Q: The target is the thiol:disulfide interchange protein DsbA/DsbL from the Vibrio harveyi group: PKQGKQYEVLPVSLQEYDLAPLTEAFALTCGHCRSMEEFVPQIESLTDQSVEKMHVTFNESAQVSAIIFYTAVMQLESTPDKAFMADLFTAVQMGADATAEERQIAVEKAFESRNLISPYHLDEAQQKTLFEYITKAEAITTRGQINSVPAFIVN

The starting design is a 64-residue minibinder: GKLMVEFIRIYREDGKYYLSVYVSDDDEEVVTVNPSEQKKLKDFYESYNDDDDDDEVYIPLYIQ

The two are predicted to dock like this:
Amino acid sequence: PKQGKQYEVLPVSLQEYDLAPLTEAFALTCGHCRSMEEFVPQIESLTDQSVEKMHVTFNESAQVSAIIFYTAVMQLESTPDKAFMADLFTAVQMGADATAEERQIAVEKAFESRNLISPYHLDEAQQKTLFEYITKAEAITTRGQINSVPAFIVN
Amino acid sequence: GKLMVEFIRIYREDGKYYLSVYVSDDDEEVVTVNPSEQKKLKDFYESYNDDDDDDEVYIPLYIQ
């Protein structure tokens, strides 16, 4: 493999963020990230590692979808399972013909069907906790100079 | 924390598609083929790689 083609060396240590040994950098808005879900189990089997997820924040669209993802992570204290991830990808990637209301309904259904509070109904304490997750993700994204998704951070 | 994944790639060979992960501590290149995954691998490969001349695509890694 060649640096700059197949891998990048991290410009700073990310150890303070306590990332799992194998962490996927992704975004809910990313079509290839959605497709990567089909291969994650095989990657886990081949590496003998669980793949944890980190949502990037490198543009406004990613920042908005990170709110949805971390609302789930905050309540689960873990990466959402495959079915939940599939519902979140579906809700976020509803195509150009969907209205904002239709997208909100899809997001709310994904959370409420699992007895979780959707991003639209978080109380102040939950919003503060969510902000901490977003701040960490932003620090990882910017300090790691992560600009490509899907990608894997190897720790 | 010393997971040593050197690459993750999808490649095509003899009309078939493979997911390949190389873990350096294992001393072997590990390749999987699953008939039910052929369409998914092909679709991913073709959407991810627009260059018809390439027989492989790498998923980017960020390493220490």

How does it sit?

A: The binder's last strand, around Tyr62, pairs with the target's backbone at Glu8, Leu10, Phe152 and Val154. Its helix and sheet cover the target's helical face from His32 to Thr47. All structures and binding outcomes here are computed, not measured.

Q: The first mutant changes valine 21 to alanine, lysine 40 to arginine and tyrosine 62 to histidine. The old residues respectively touch target Leu46, form a salt bridge with Glu38, and hydrogen-bond to Asn147 and Ser148. Is predicted binding weaker or stronger?

A: About equal. The Leu46 contact and salt bridge survive. His62 loses those hydrogen bonds but keeps the strand pairing, which may matter more.

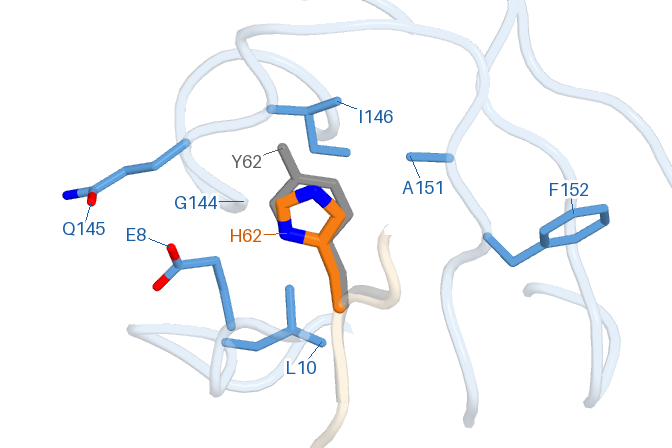
Tyrosine 62 to histidine near target Glu8, Leu10 and Ile146, with the old side chain gray, the new orange and target residues blue. Throughout, dashed lines are the polar contacts of just the one model drawn; the description keeps to bonds found in a majority of the models.

Q: Next come leucine 3 to threonine, leucine 19 to isoleucine and isoleucine 63 to tyrosine. Leu3 touches target Pro21, Gln49 and Val154; Leu19, Gln42 and Leu46; Ile63, Tyr7, Val9 and Val154. Can this mutant out-bind the start?

A: No, it is predicted to fall short. Thr3 keeps only Gln49, Ile19 shifts to Phe39 and Ile43, and Tyr63 loses Val9. Reduced hydrophobic packing may contribute.

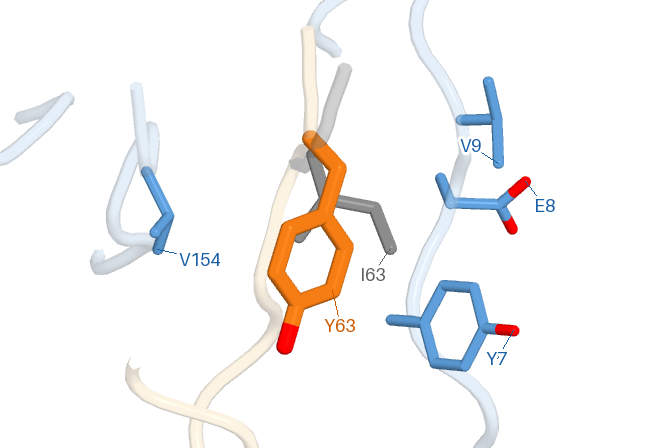
Isoleucine 63 to tyrosine, with target Tyr7, Val9 and Val154.

Q: Take leucine 3 to proline, valine 30 to proline and serine 47 to glutamine. Besides Leu3's contacts, Val30 meets target Leu46, and Ser47 hydrogen-bonds to His32. Does the mutant bind more tightly?

A: No, modelled binding is weaker. Pro3 only grazes Gln49, Pro30 leaves the target, and Gln47 touches His32 without hydrogen bonding. Proline, lacking a backbone NH, may also disturb the strand at position 30.

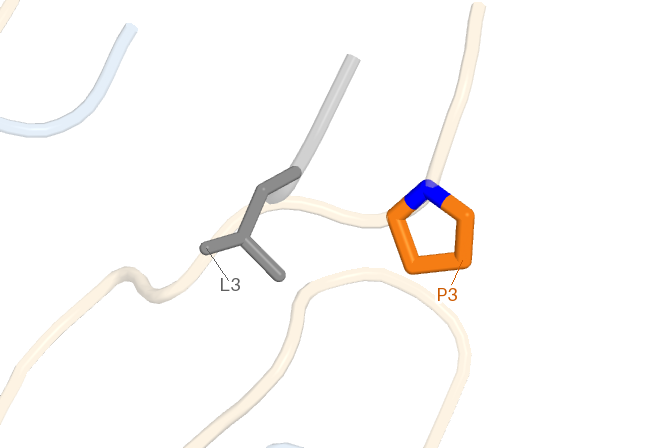
Leucine 3 to proline, with the old binder overlaid on the new pose and no target residue near enough to draw.

Q: Consider glutamate 29 to arginine, phenylalanine 44 to leucine and serine 47 to tyrosine. Glu29 has no steady contact, Phe44 covers target His32, Ser35, Met36 and Phe39, and Ser47 bonds to His32. Could these boost binding?

A: Yes, a gain is predicted, and all three carry forward. Arg29 hydrogen-bonds to the target's backbone at Leu46, and Tyr47 at Val149 while resting against His32. Leu44 keeps His32, Met36 and Phe39. The longer reach of arginine and tyrosine plausibly adds anchors, though no change is tested alone.

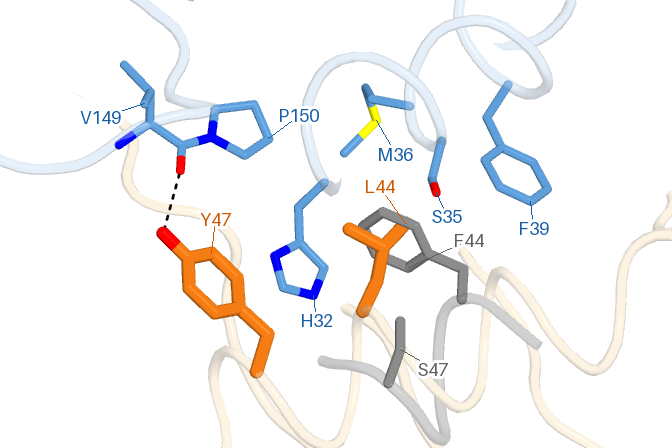
Phenylalanine 44 to leucine and serine 47 to tyrosine, with target His32, Met36, Phe39 and Val149.

Q: On that design, try leucine 3 to serine, methionine 4 to tyrosine and isoleucine 63 to aspartate. Leu3 now meets target Thr47 and Gln49, Met4 brushes Val154, and Ile63 touches Tyr7, Val9 and Val154. Do we lose affinity?

A: No, predicted affinity holds, without improving. Ser3 keeps a backbone bond to Gln49, and Tyr4 settles against Val154. Asp63 loses both valines but retains its strand pairing, perhaps the more important role.

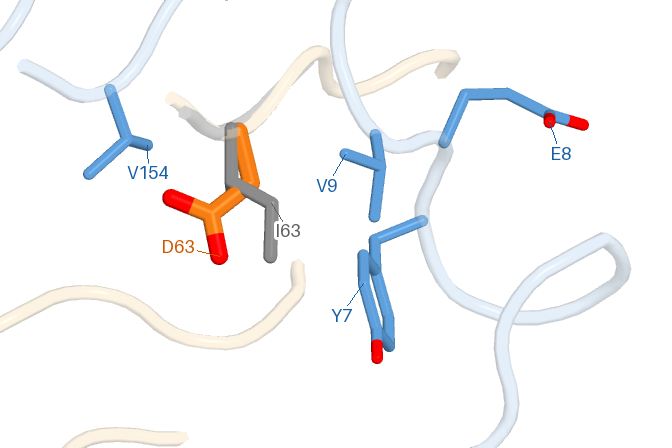
Isoleucine 63 to aspartate, with target Tyr7, Glu8, Val9 and Val154.

Q: Now take valine 31 to threonine, tyrosine 58 to leucine and isoleucine 59 to leucine. Val31 touches target Gln42 and Leu46; Tyr58 touches Lys5 and hydrogen-bonds to Gln6; Ile59 meets Met36 and Phe152. Is binding weaker or stronger than in the best design so far?

A: Weaker, in the prediction. Leu59 keeps its partners, but Leu58 loses Lys5 and the hydrogen bond. Thr31 hardly reaches Leu46, perhaps because a hydroxyl suits that nonpolar surface poorly.

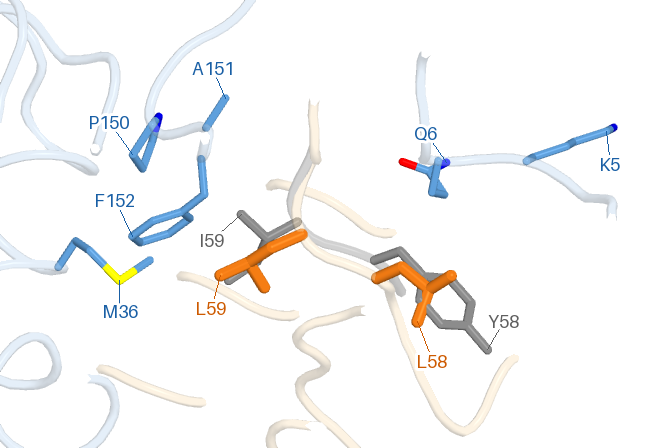
Isoleucine 59 to leucine and tyrosine 58 to leucine, with target Lys5, Gln6, Met36 and Phe152.

Q: What about valine 5 to threonine, tyrosine 47 to leucine and glutamine 64 to alanine? Val5 touches target Leu22 and Thr47, while Tyr47 bonds to Val149 and Gln64 to Asn155. Can this bind better?

A: No, it is computed to fall far short. Thr5 trades its packing for a hydrogen bond to Gln49. Leu47 and Ala64 lack polar side chains to keep the old bonds, although Ala64 pairs with Val154's backbone. The losses probably add up.

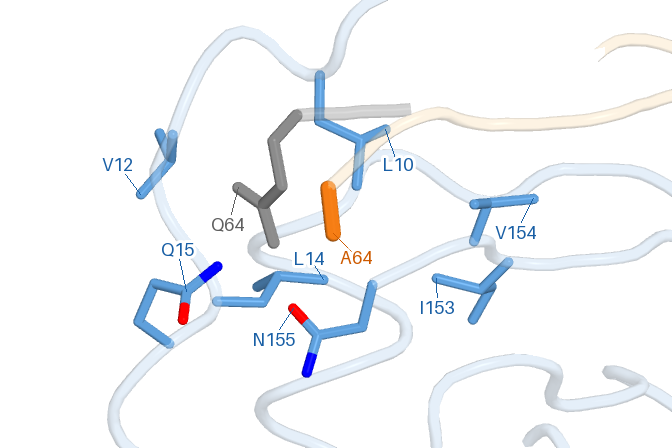
Glutamine 64 to alanine, with target Leu14, Val154 and Asn155.

Q: Next are phenylalanine 7 to methionine, glutamate 37 to glutamine and leucine 61 to isoleucine. Phe7 touches target Pro1 and Gln6; Glu37 touches Phe39 near the like-charged Glu38; Leu61 meets Glu8 and Val154. Is binding tighter?

A: No, predicted binding is essentially unchanged. All three keep their partners, which may explain the tie. Removing the like charge brings no evident gain.

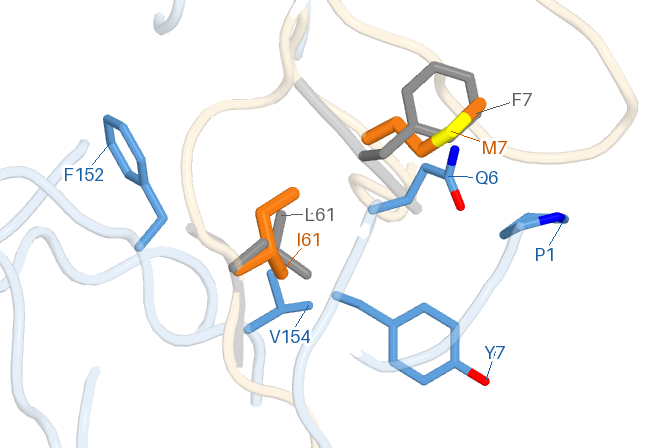
Leucine 61 to isoleucine and phenylalanine 7 to methionine, with target Pro1, Gln6 and Val154.

Q: Consider methionine 4 to valine, leucine 19 to glutamate and proline 60 to asparagine. Met4 brushes target Val154, Leu19 now lies against Phe39 and Ile43, and Pro60 touches Ala151 and pairs with Phe152. Could these strengthen binding?

A: No, predicted binding drops sharply, and the binder's placement is too uncertain to assign contacts. Burying a charge at 19 or losing proline's rigidity could be responsible.

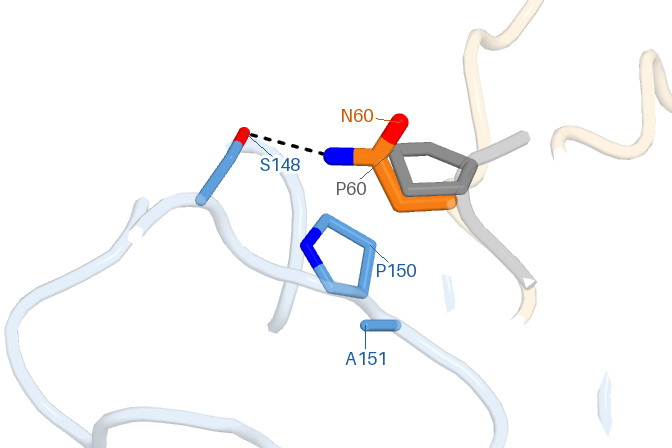
Proline 60 to asparagine, with target Ser148, Pro150 and Ala151.

Q: Suppose we change valine 21 to methionine, arginine 29 to asparagine and tyrosine 58 to histidine. Val21 touches target Ile43, Arg29 bonds to Leu46, and Tyr58 bonds to Gln6. Do we lose affinity?

A: Yes, predicted affinity falls. Met21 adds Leu46 and Thr47, but the shorter Asn29 and His58 lose their hydrogen bonds, and binder Val5 loses its packing. Those losses apparently outweigh the addition.

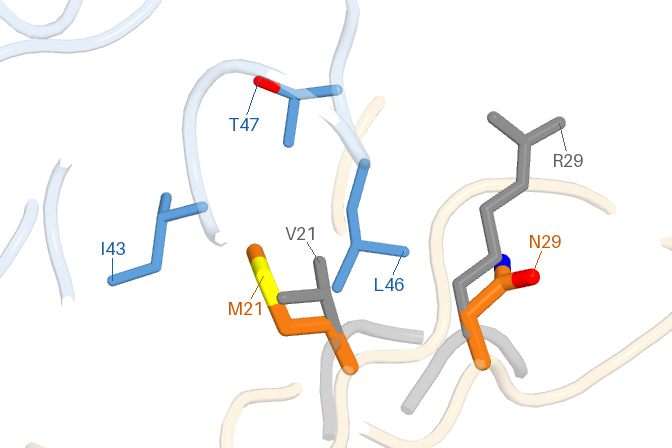
Valine 21 to methionine and arginine 29 to asparagine, with target Ile43, Leu46 and Thr47.

Q: Now come valine 30 to glycine, glutamate 37 to arginine and leucine 44 to arginine. Val30 skims target Leu46, Glu37 touches Phe39, and Leu44 covers His32, Met36 and Phe39. Is binding weaker or stronger?

A: Much weaker, as modelled. Gly30 still skims Leu46, and Arg37 leaves Phe39 without pairing with Glu38. Arg44 bonds to His32's backbone but loses Met36, and its charge probably suits this hydrophobic patch badly.

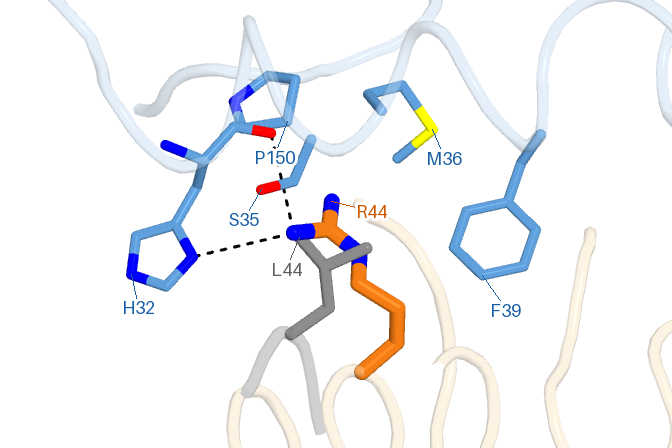
Leucine 44 to arginine, with target His32, Met36 and Phe39.

Q: Take glutamate 6 to glutamine, isoleucine 8 to glutamate and arginine 29 to valine. The old residues meet target Pro1, Phe152 and Leu46, respectively. Can this out-bind the best design so far?

A: No, it is predicted to trail badly. Gln6 moves to Thr47, and Val29 cannot make arginine's hydrogen bond. Glu8 of the binder still touches target Phe152, but a carboxylate against that ring is likely costly.

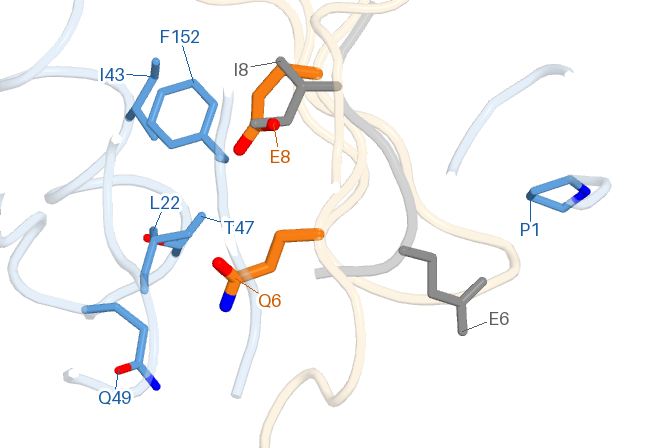
Glutamate 6 to glutamine and isoleucine 8 to glutamate, with target Pro1, Thr47 and Phe152.

Q: Try aspartate 43 to histidine, tyrosine 47 to leucine and proline 60 to phenylalanine. Asp43 grazes target His32, Tyr47 bonds to Val149, and Pro60 meets Ala151 and Phe152. Is binding tighter?

A: No, computed binding is far weaker. His43 still only grazes His32, and Leu47 adds Pro150 but again lacks the Val149 bond. Phe60 gains contacts from target Lys5 to Glu8, so contact alone does not explain this. Losing tyrosine's hydroxyl or proline's rigidity might.

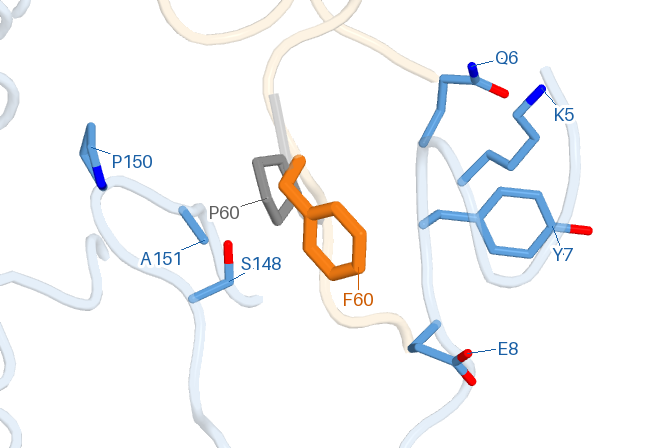
Proline 60 to phenylalanine, with target Lys5, Gln6, Tyr7, Glu8 and Ala151.

Q: Consider leucine 19 to methionine, valine 31 to leucine and lysine 40 to isoleucine. Leu19 touches target Phe39 and Ile43; Val31, Gln42 and Leu46; Lys40, Ser35, Phe39 and its salt-bridge partner Glu38. Could these boost binding?

A: Yes, predicted binding improves, and all three carry forward. Met19 keeps its partners, Leu31 also reaches Phe39, and Ile40 lies against Ser35 and Phe39 without the salt bridge. Together they probably give Phe39 a better hydrophobic enclosure.

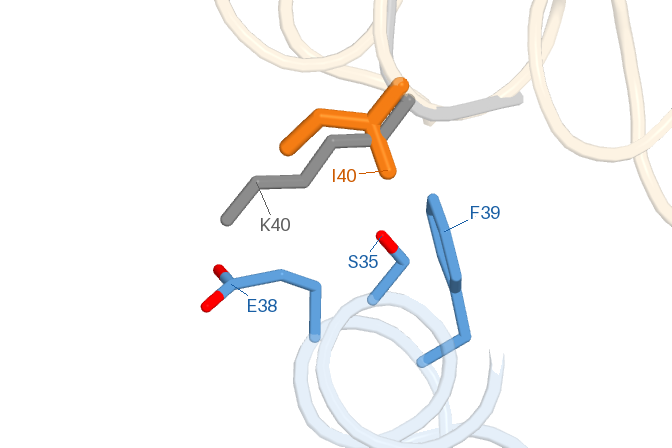
Lysine 40 to isoleucine, with target Ser35, Glu38 and Phe39.

Q: From there, change lysine 2 to serine, serine 36 to lysine and glutamine 64 to asparagine. Lys2 brushes target Pro21 and Gln49, Ser36 has no steady partner, and Gln64 hydrogen-bonds to Leu14 and Asn155. Do we lose affinity?

A: No, modelled affinity stays level, so the design stands. Ser2 touches Gln49, and Lys36 stays off the target. Asn64, also an amide, preserves both bonds and adds backbone pairing with Val154.

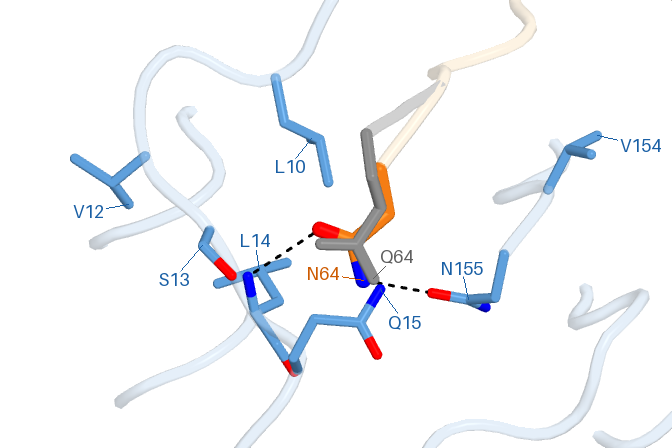
Glutamine 64 to asparagine, with target Leu14, Val154 and Asn155.

Q: What if lysine 2 to serine and glutamine 64 to asparagine come instead with glutamate 46 to aspartate, where Glu46 has no steady target contact? Is binding weaker or stronger?

A: It is predicted to be about equal. Neither Ser2 nor Asp46 engages the target, and Asn64 bonds as before, so little changes at the interface.

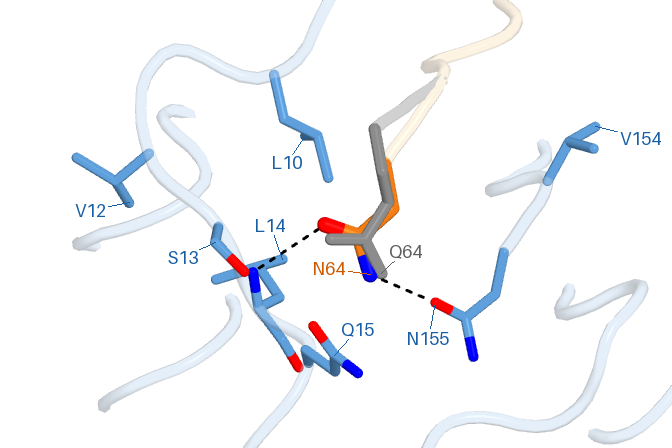
Glutamine 64 to asparagine, with target Leu10, Leu14 and Asn155.

Q: Take valine 5 to isoleucine, glutamate 37 to leucine and tyrosine 48 to phenylalanine. Val5 touches target Leu22 and Thr47, Glu37 touches Phe39, and Tyr48 hydrogen-bonds to Pro150's backbone. Can this bind better?

A: No, the prediction is a tie. Ile5 keeps its partners, and Leu37 touches Glu38 and Phe39. Phe48 stays against Pro150 without the bond, suggesting that this hydroxyl is dispensable or its loss is offset.

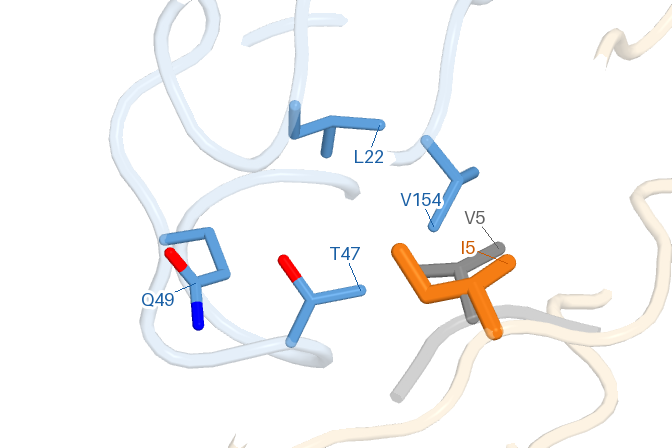
Valine 5 to isoleucine, with target Leu22 and Thr47.

Q: Which design is best overall?

A: The one carrying Met19, Arg29, Leu31, Ile40, Leu44 and Tyr47, with a confidently modelled interface and far better predicted binding than the start: GKLMVEFIRIYREDGKYYMSVYVSDDDERVLTVNPSEQKILKDLYEYYNDDDDDDEVYIPLYIQ

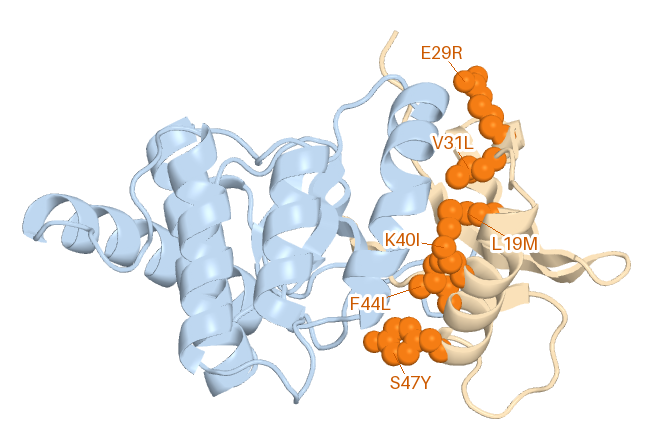
The final complex, with the target pale blue, the binder pale orange and side chains differing from the start as orange spheres.

Q: What does this target want from a binder?

A: The predictions favor backbone pairing through binder positions 60 to 63, with proline at 60, and hydrophobic side chains at 8, 19, 31, 40, 44 and 59 covering target Met36, Phe39, Ile43, Leu46 and Phe152. Around that patch, they favor side chains able to reach the target's backbone: Arg29 to Leu46, Tyr47 to Val149, and an amide at 64 to Leu14. Val5 and Tyr58 also seem worth keeping, whereas the salt bridge to target Glu38 appears expendable.

They disfavor charges at 8, 19 or 44, leucine at 47, shorter residues at 29 and replacing Pro60. Because the changes come in groups, each of these preferences is an inference.